# Side-chain changes in a minibinder against an Archaeoglobus nuclease family protein

The target is a PD-(D/E)XK nuclease family protein from Archaeoglobus sp.

Target sequence: MPVSADPSYFILSESTSLDDLPDKIKEHIIAATNSDYTHRDNSLHVTELVYCLRKAYYRRMAEKEGEKEEKGIKQRWYLYRGIVFDEAWTGLFARNQVRVTHRVRNGPTIVGRIDFIDDDGTLYELKTISNDYAIRDGPKPAHVKQALFYAWIEQAPRAKLVYVHLGGVHIFELDTRLAEQVVEGIEQKAVELWRALKEGRPPGPHNEPWECKYCEFKEICMIDDLP

Starting minibinder: MSEEKRELIRALVDVLAQAAEGDDLRESGSLDAAQLRRFLGEEITASSSRDADGRVTLTASAGSGSQSVTMPPKAARRLVRRLREYLKRERAR

Here is the predicted structure of the unmutated complex.
């Protein structure tokens, strides 16, 4: 039989499953993406405050009962991509992995971690994406809020949100003059989540419709919405 | 009432009936599995509440009566897990 010019002719099998990678690679990804982090009642992460607040509540309640988030290999792949670029770039800057804390008056502490700050004082937040389609309509609101919150705490003169993918980068410079109103919103959500955790009652949902489609807490959320 | 909410309520009642026959809700109180199953042939309304300790009270009502259970957080999470698996099976059919 003639040899085909089509590369498919030479293929015995194919797979798009991360599970089909060599065990050494999978074990490395798992080790790199493991976390020992345990939430504290008075310490809320900025990332909990820029997405659905009720989801954050359920996650913390499950954690109090000893249930850890189980991450599949696909979720770990997305985390791993972020770690690779973070490690590759942040070490180039004197100020990197900058921990921030912000105490809300008579309320919780909000914590976060800035990726890096350049020598001229410009603050950078990195996000990995698969391609530019994800941001075709502009940056994700949650990422903007996170970066502006950091910029306000650091009093950064400029803030840039950098999306990284294999084809290149897409950089948005954010208007730091708008940061204070973002911070006020984040503080309000922090007090709301903090009170909900103390009272043992879920807060109102603060979600976009797309956040609910794959939410791991969809069923309990619907039960809590019953009259 | 949305169709999704109606599907959830009916799934919840069926799961509660199954749990009432087993040991899963012994520490939470008693439910009448036969009555819950009769509700499945009727129009069902449901409600929920939480107290300060995180205990969940669920009530299901239909023309033939009303059933209520109060459970601690751990039992409520087990119920939700069973409900999630139940709904997965129904959608695969």
């Amino acid at each position: 039989m003639p040899v085909s010019a089509d590369p498919s002719y030479f293929i015995l099998s194919e797979s798009t499953s991360l599970d089909d990678l060599p065990d050494k690679i999978k074990e490395h990804i798992i080790a790199a993406t493991n976390s020992d982090y345990t939430h504290r009642d008075n310490s809320l992460h900025v990332t909990e405050l820029v997405y659905c607040l009720r989801k954050a509540y359920y996650r913390r309640m499950a954690e109090k009962e000893g249930e850890k988030e189980e991450k599949g290999i696909k979720q770990r792949w997305y985390l791993y991509r972020g770690i690779v670029f973070d490690e590759a770039w942040t070490g180039l800057f004197a100020r990197n992995q900058v921990r921030v804390t912000h105490r809300v008056r008579n309320g919780p502490t909000i914590v976060g971690r800035i990726d890096f700050i350049d020598d001229d004082g410009t603050l950078y937040e990195l996000k990995t994406i698969s391609n530019d389609y994800a941001i075709r309509d502009g940056p994700k609101p949650a990422h903007v809020k996170q970066a502006l919150f950091y910029a306000w705490i650091e009093q950064a003169p400029r803030a840039k949100l950098v999306y990284v993918h294999l084809g290149g980068v897409h950089i948005f410079e954010l208007d730091t003059r708008l940061a204070e109103q973002v911070v006020e919103g984040i503080e309000q959500k922090a007090v709301e989540l903090w009170r909900a955790l103390k009272e043992g009652r879920p807060p109102g949902p603060h979600n976009e419709p797309w956040e609910c489609k794959y939410c791991e807490f969809k069923e309990i959320c619907m039960i809590d919405d019953l009259p | 009432m949305s169709e999704e909410k109606r599907e959830l309520i009916r799934a919840l009642v069926d799961v509660l009936a199954q749990a009432a026959e087993g040991d899963d809700l012994r520490e939470s109180g008693s439910l009448d599995a036969a009555q819950l199953r009769r509700f499945l042939g009727e129009e069902i309304t449901a409600s929920s509440s939480r107290d300060a300790d995180g205990r969940v009270t669920l009530t299901a009502s239909a023309g033939s009566g009303s059933q209520s259970v109060t459970m601690p957080p751990k039992a409520a999470r087990r119920l939700v897990r069973r409900l999630r698996e139940y709904l997965k099976r129904e959608r695969a059919r």

All structures and effects on binding described here are computational predictions, not laboratory measurements.

## Strand 1 and helix 1

Step 1 introduces A46→G + R50→H into strand 1 of the starting design, the initial baseline, and is predicted to destabilize the complex greatly. In the baseline, binder A46 rests against target L226, while binder R50 forms a salt bridge with target D224, meets P202 and makes a backbone hydrogen bond to R201. The variant cannot be placed reliably, but glycine lacks the packing methyl group and histidine is probably a poor substitute for a long, charged arginine.

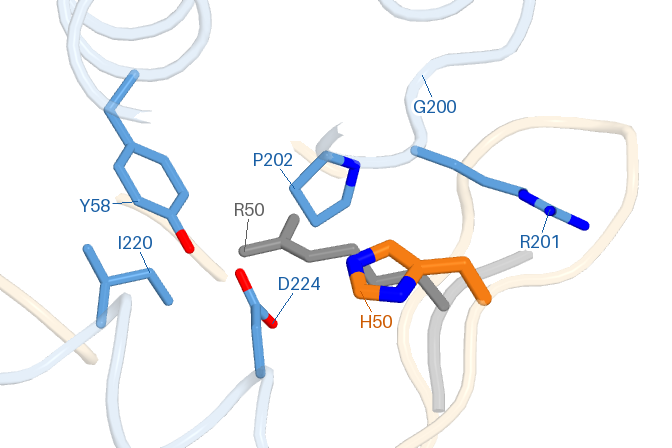
R50→H near target R201, P202 and D224, with the old side chain in gray, the new one in orange and target residues in blue. Only one of the repeated predictions is pictured each time, with dashes for its possible hydrogen bonds; the discussion ignores those that don't recur across predictions.

In step 2, L12→I + S48→A is expected to hurt severely. Binder L12, in helix 1, only grazes target I223, whereas binder S48 hydrogen-bonds to that residue's backbone. Losing the serine hydroxyl is a plausible cause, although no dependable model of the new complex emerges.

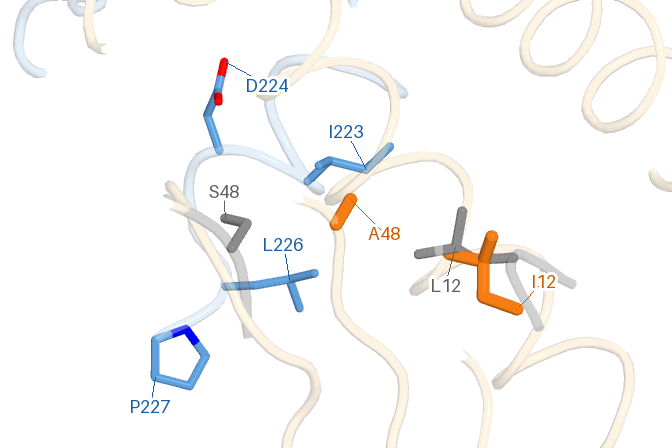
S48→A and L12→I, overlaid on the earlier pose beside target I223, L226 and P227.

With L8→F + A46→M, step 3 is predicted to bind far more weakly. Both mutations enlarge binder side chains already in contact, L8 with target M222 and A46 with target L226. Crowding is possible, but the variant's position is too uncertain to assign it to either site.

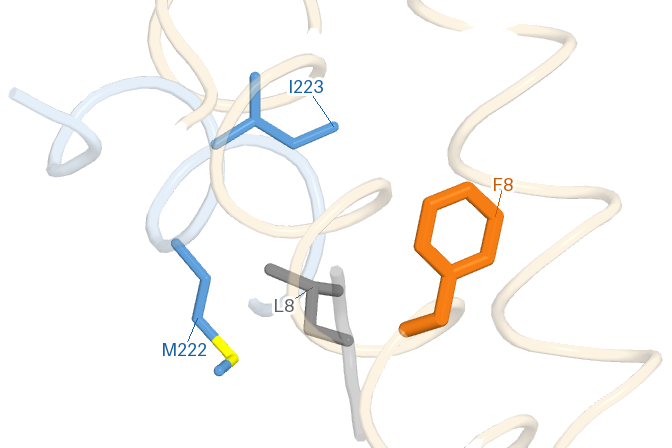
L8→F, overlaid on the earlier pose beside target M222 and I223.

## The target-facing sides of helices 3 and 1

Step 4 makes V80→A + L83→V in helix 3 and is predicted to bind much more tightly. Binder V80 meets only target I220, but the smaller alanine lies against both E219 and I220, while binder residue 83 largely withdraws from target E219. Binder L12, K74 and R77 gain packing against target I223, E67 and A62, respectively. Less bulk may let the helix settle more comfortably, though neither mutation is tested alone. Both are carried into the new baseline.

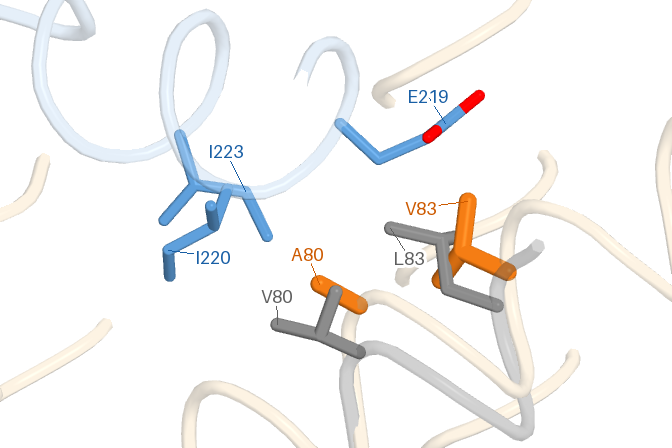
V80→A and L83→V beside target E219, I220 and I223.

Step 5, L8→A + K74→R, is expected to hurt. Binder L8 now covers target E219 and M222, whereas alanine scarcely reaches M222. Arginine at binder position 74 trades packing against target E65 and E67 for a salt bridge with E65, which apparently does not repay the lost surface.

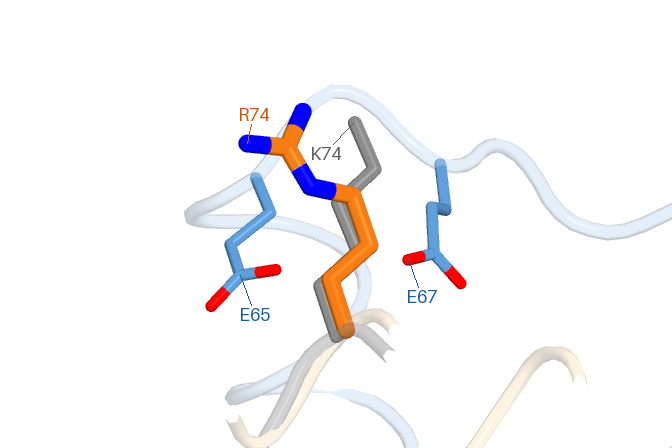
K74→R beside target E65 and E67.

Weaker binding is predicted for A76→P + R81→I in step 6. Isoleucine removes the salt bridge from binder R81 to target E67 and finds no lasting partner. Proline merely brushes target I220 and I223 and may also distort helix 3, so either mutation could be responsible.

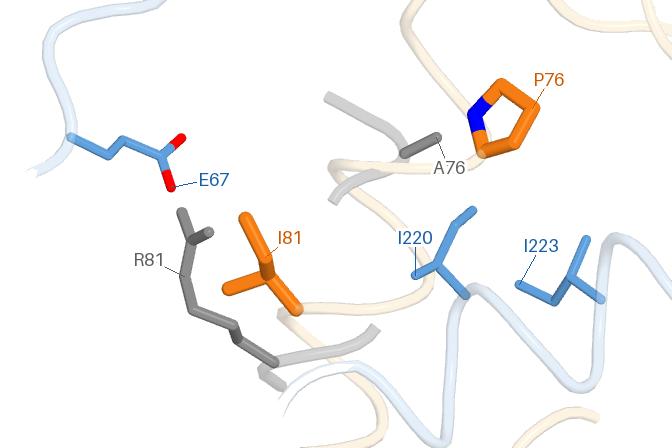
A76→P and R81→I with target E67, I220 and I223.

Step 7 combines E21→D + A80→M and is predicted to destabilize the complex markedly. Binder position 21 has no persistent contact in either form. Methionine keeps the alanine's partners and adds target I223, but binder I9 and L12 lose their packing against target L226 and I223. Bulk at position 80 seems to come at the expense of helix 1.

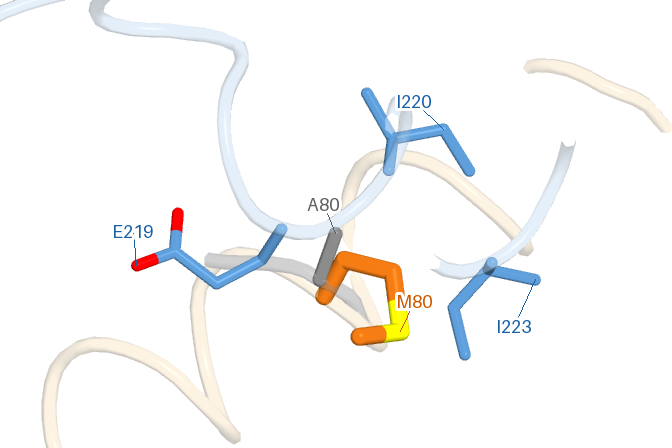
A80→M against target E219, I220 and I223.

In step 8, I9→E + A80→Y is expected to hurt greatly. Tyrosine leaves target E219, reaches I223 and hydrogen-bonds to D224, while binder R84 loses a hydrogen bond to the backbone of target C215. Glutamate at binder position 9 gives up most of the hydrophobic contact with target L226. Both the added bulk and the added charge may contribute.

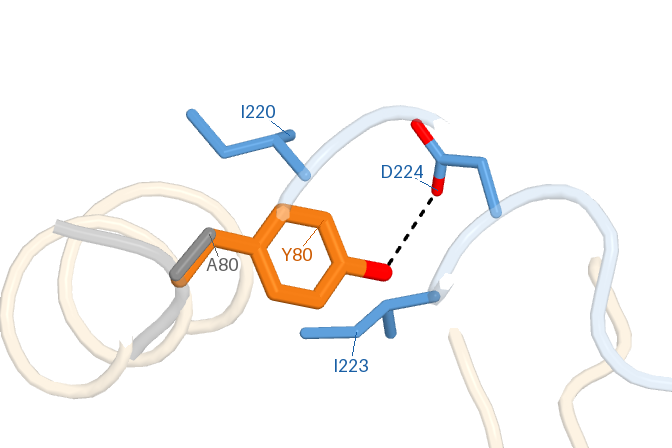
A80→Y with target I220, I223 and D224, the old binder overlaid on the new pose.

The K5→A + K74→R variant of step 9 is predicted to bind more weakly. Binder K5 skims target M222, L226 and P227, and alanine retains only the faint M222 contact. Binder R74 again forms a salt bridge with target E65 and leaves E67. Its recurrence casts suspicion on arginine here, without isolating it.

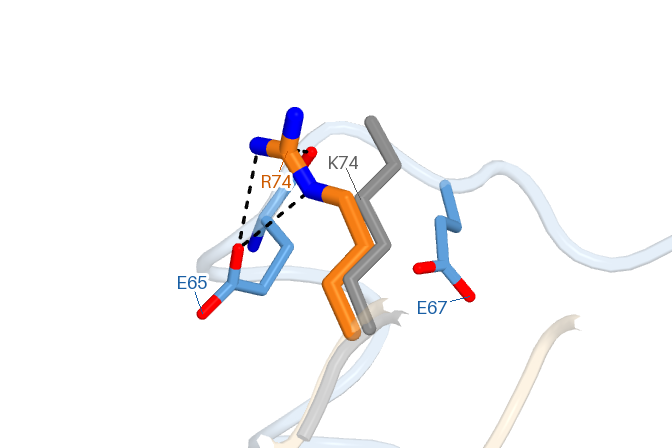
K74→R near target E65 and E67.

## Around the target's C-terminal segment

Step 10 places A46→P + R50→W in strand 1 and is predicted to bind far more weakly. Proline still meets target L226, but tryptophan abandons the salt bridge with target D224 for Y57, Y58, M61 and I220. The binder shifts, and its E4 loses a salt bridge with target K218. The new aromatic packing appears not to compensate for this rearrangement.

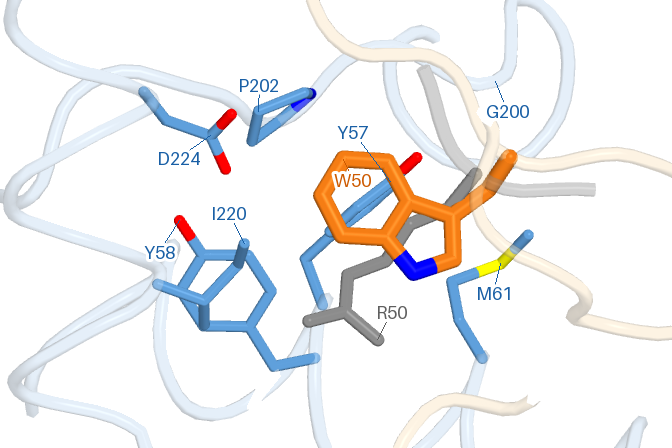
R50→W with target Y57, Y58, M61, I220 and D224, the old binder overlaid on the new pose.

E4→R + I9→V, in step 11, is predicted to destabilize the complex. Reversing the charge at binder position 4 removes the salt bridge with target K218, and the shorter valine hardly reaches target L226. Helix 1 thus loosens at two points, either of which could account for the result.

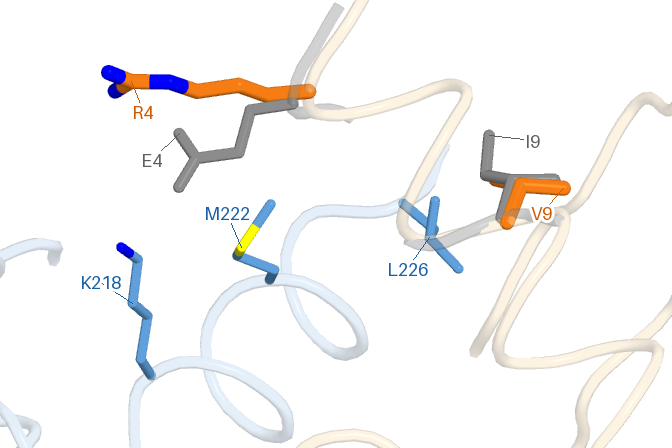
E4→R and I9→V beside target K218, M222 and L226.

Step 12 tests K5→R + L12→F, which is expected to hurt considerably. Binder position 5 stays peripheral. Phenylalanine extends the leucine's contact with target I223 to E219 and M222, but binder L8 and E4 lose their packing against those two residues. The ring may displace its neighbours more than it reinforces them.

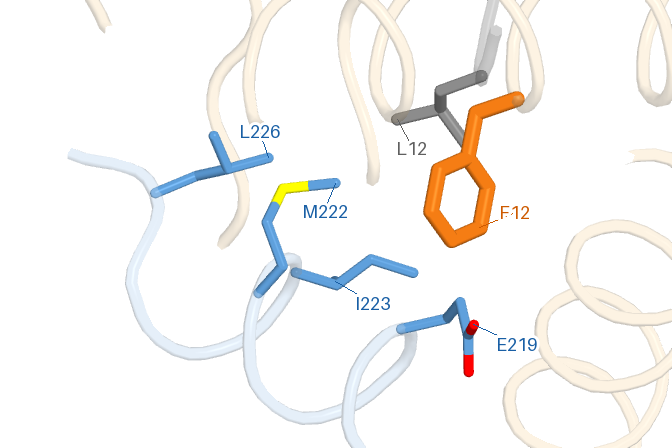
L12→F with target E219, M222 and I223.

For A62→S + A80→S in step 13, predicted binding is essentially unchanged, and the baseline from step 4 is kept. Binder position 62, in strand 2, has no regular target partner before or after. Serine at position 80 preserves the contacts with target E219 and I220, suggesting that small size matters more there than strict hydrophobicity.

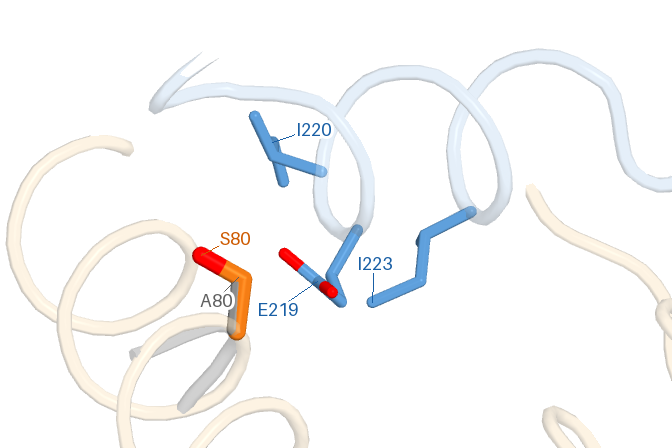
A80→S against target E219, I220 and I223.

Step 14, A46→E + A76→V, is predicted to bind more weakly. Glutamate maintains the contact with target L226 and valine firms up a marginal one with I220, while binder K74 loses target E67. These contacts offer no clear explanation, though placing a carboxylate against leucine may be costly.

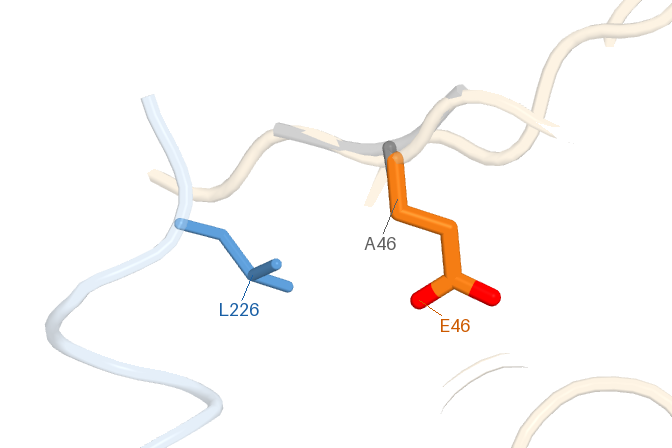
A46→E beside target L226.

## The helical face and the rim of the site

In step 15, L8→F + R77→F is predicted to stabilize the complex, and the variant becomes the baseline. Binder position 77 surrenders salt bridges with target E65 and E67, and its ring instead lies among Y58, M61, A62, E67, F217 and I220, a largely hydrophobic patch. Binder F8 retains target E219 and M222 and adds I223. The gain cannot be divided between the rings, but the acceptance of F8 here points tentatively to A46→M as the problem in step 3.

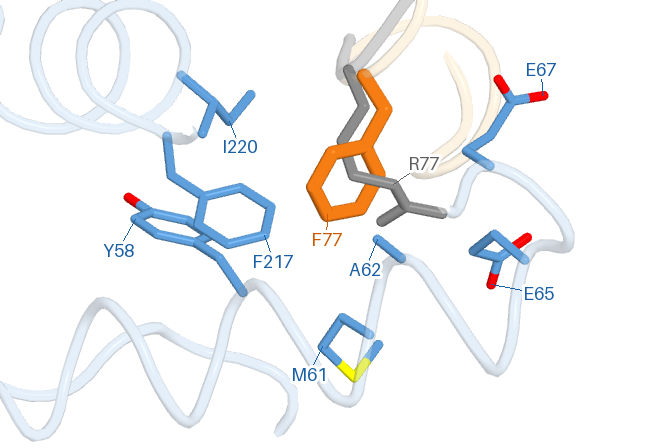
R77→F among target Y58, M61, A62, E67, F217 and I220.

Step 16 applies F77→L + A80→V and is expected to hurt substantially. Of the ring's partners, leucine keeps only target M61 and A62. Valine adds target I223, as methionine and tyrosine do at position 80. An underfilled patch and renewed crowding are both plausible causes.

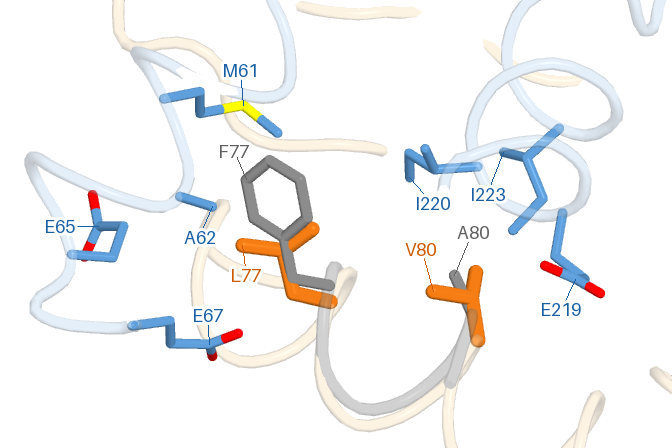
F77→L and A80→V with target M61, A62, E219, I220 and I223.

With K5→L + G54→V, step 17 is predicted to bind much more weakly. Binder K5 lies lightly against target M222, L226 and P227, and binder G54, in strand 2, just reaches target G200. These slight contacts do not explain the result, and the variant has no trustworthy binding orientation. Replacing glycine may strain the binder's own fold.

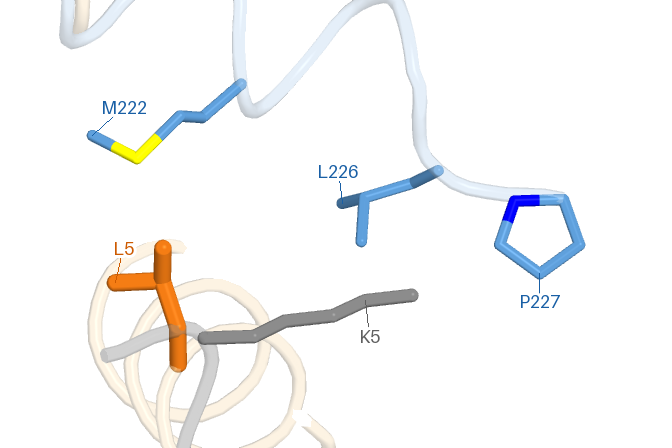
K5→L near target M222, L226 and P227.

## The interface as a whole

The best design is that of step 15, which carries L8→F + R77→F + V80→A + L83→V. It is predicted to bind far more tightly than the starting design, with a confidently modelled interface.

Final minibinder: MSEEKREFIRALVDVLAQAAEGDDLRESGSLDAAQLRRFLGEEITASSSRDADGRVTLTASAGSGSQSVTMPPKAAFRLARRVREYLKRERAR

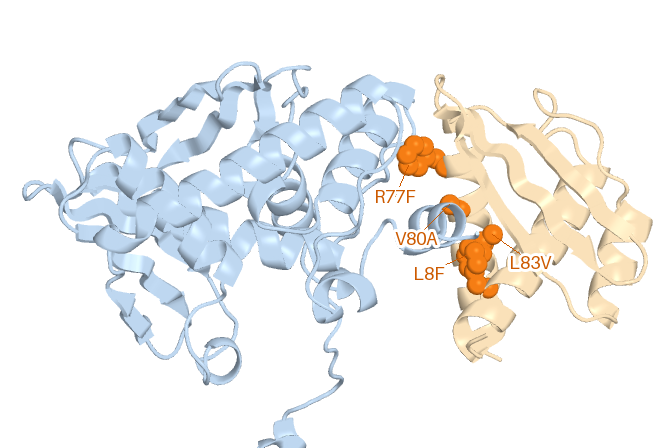
The final complex, with the target in pale blue, the binder in pale orange and side chains that differ from the start as orange spheres.

In binder helix 3, the predictions favor phenylalanine at position 77, facing the patch around target Y58, M61 and F217, and alanine or serine at 80, facing target E219 and I220, accompanied by valine at 83. Basic residues complement the acidic border: binder K74 lies against target E65 and E67, while binder R78, R81 and R84 form salt bridges among target E67, E69 and E219.

Along the target's C-terminal segment, the favored binder has an acid at position 4 for target K218, a large hydrophobic residue at 8 for M222 and I223, and isoleucine at 9 and alanine at 46 for L226. It also keeps serine at 48 to hydrogen-bond with the target backbone and arginine at 50 to pair with target D224.

The predictions disfavor bulk at binder positions 12 and 80, charge against target L226, and loss of the salt bridges from positions 4, 50 and 81. They also advise caution in replacing binder K5, G54, K74 or A76. Because every step changes two residues, these preferences are inferences from pairs of mutations.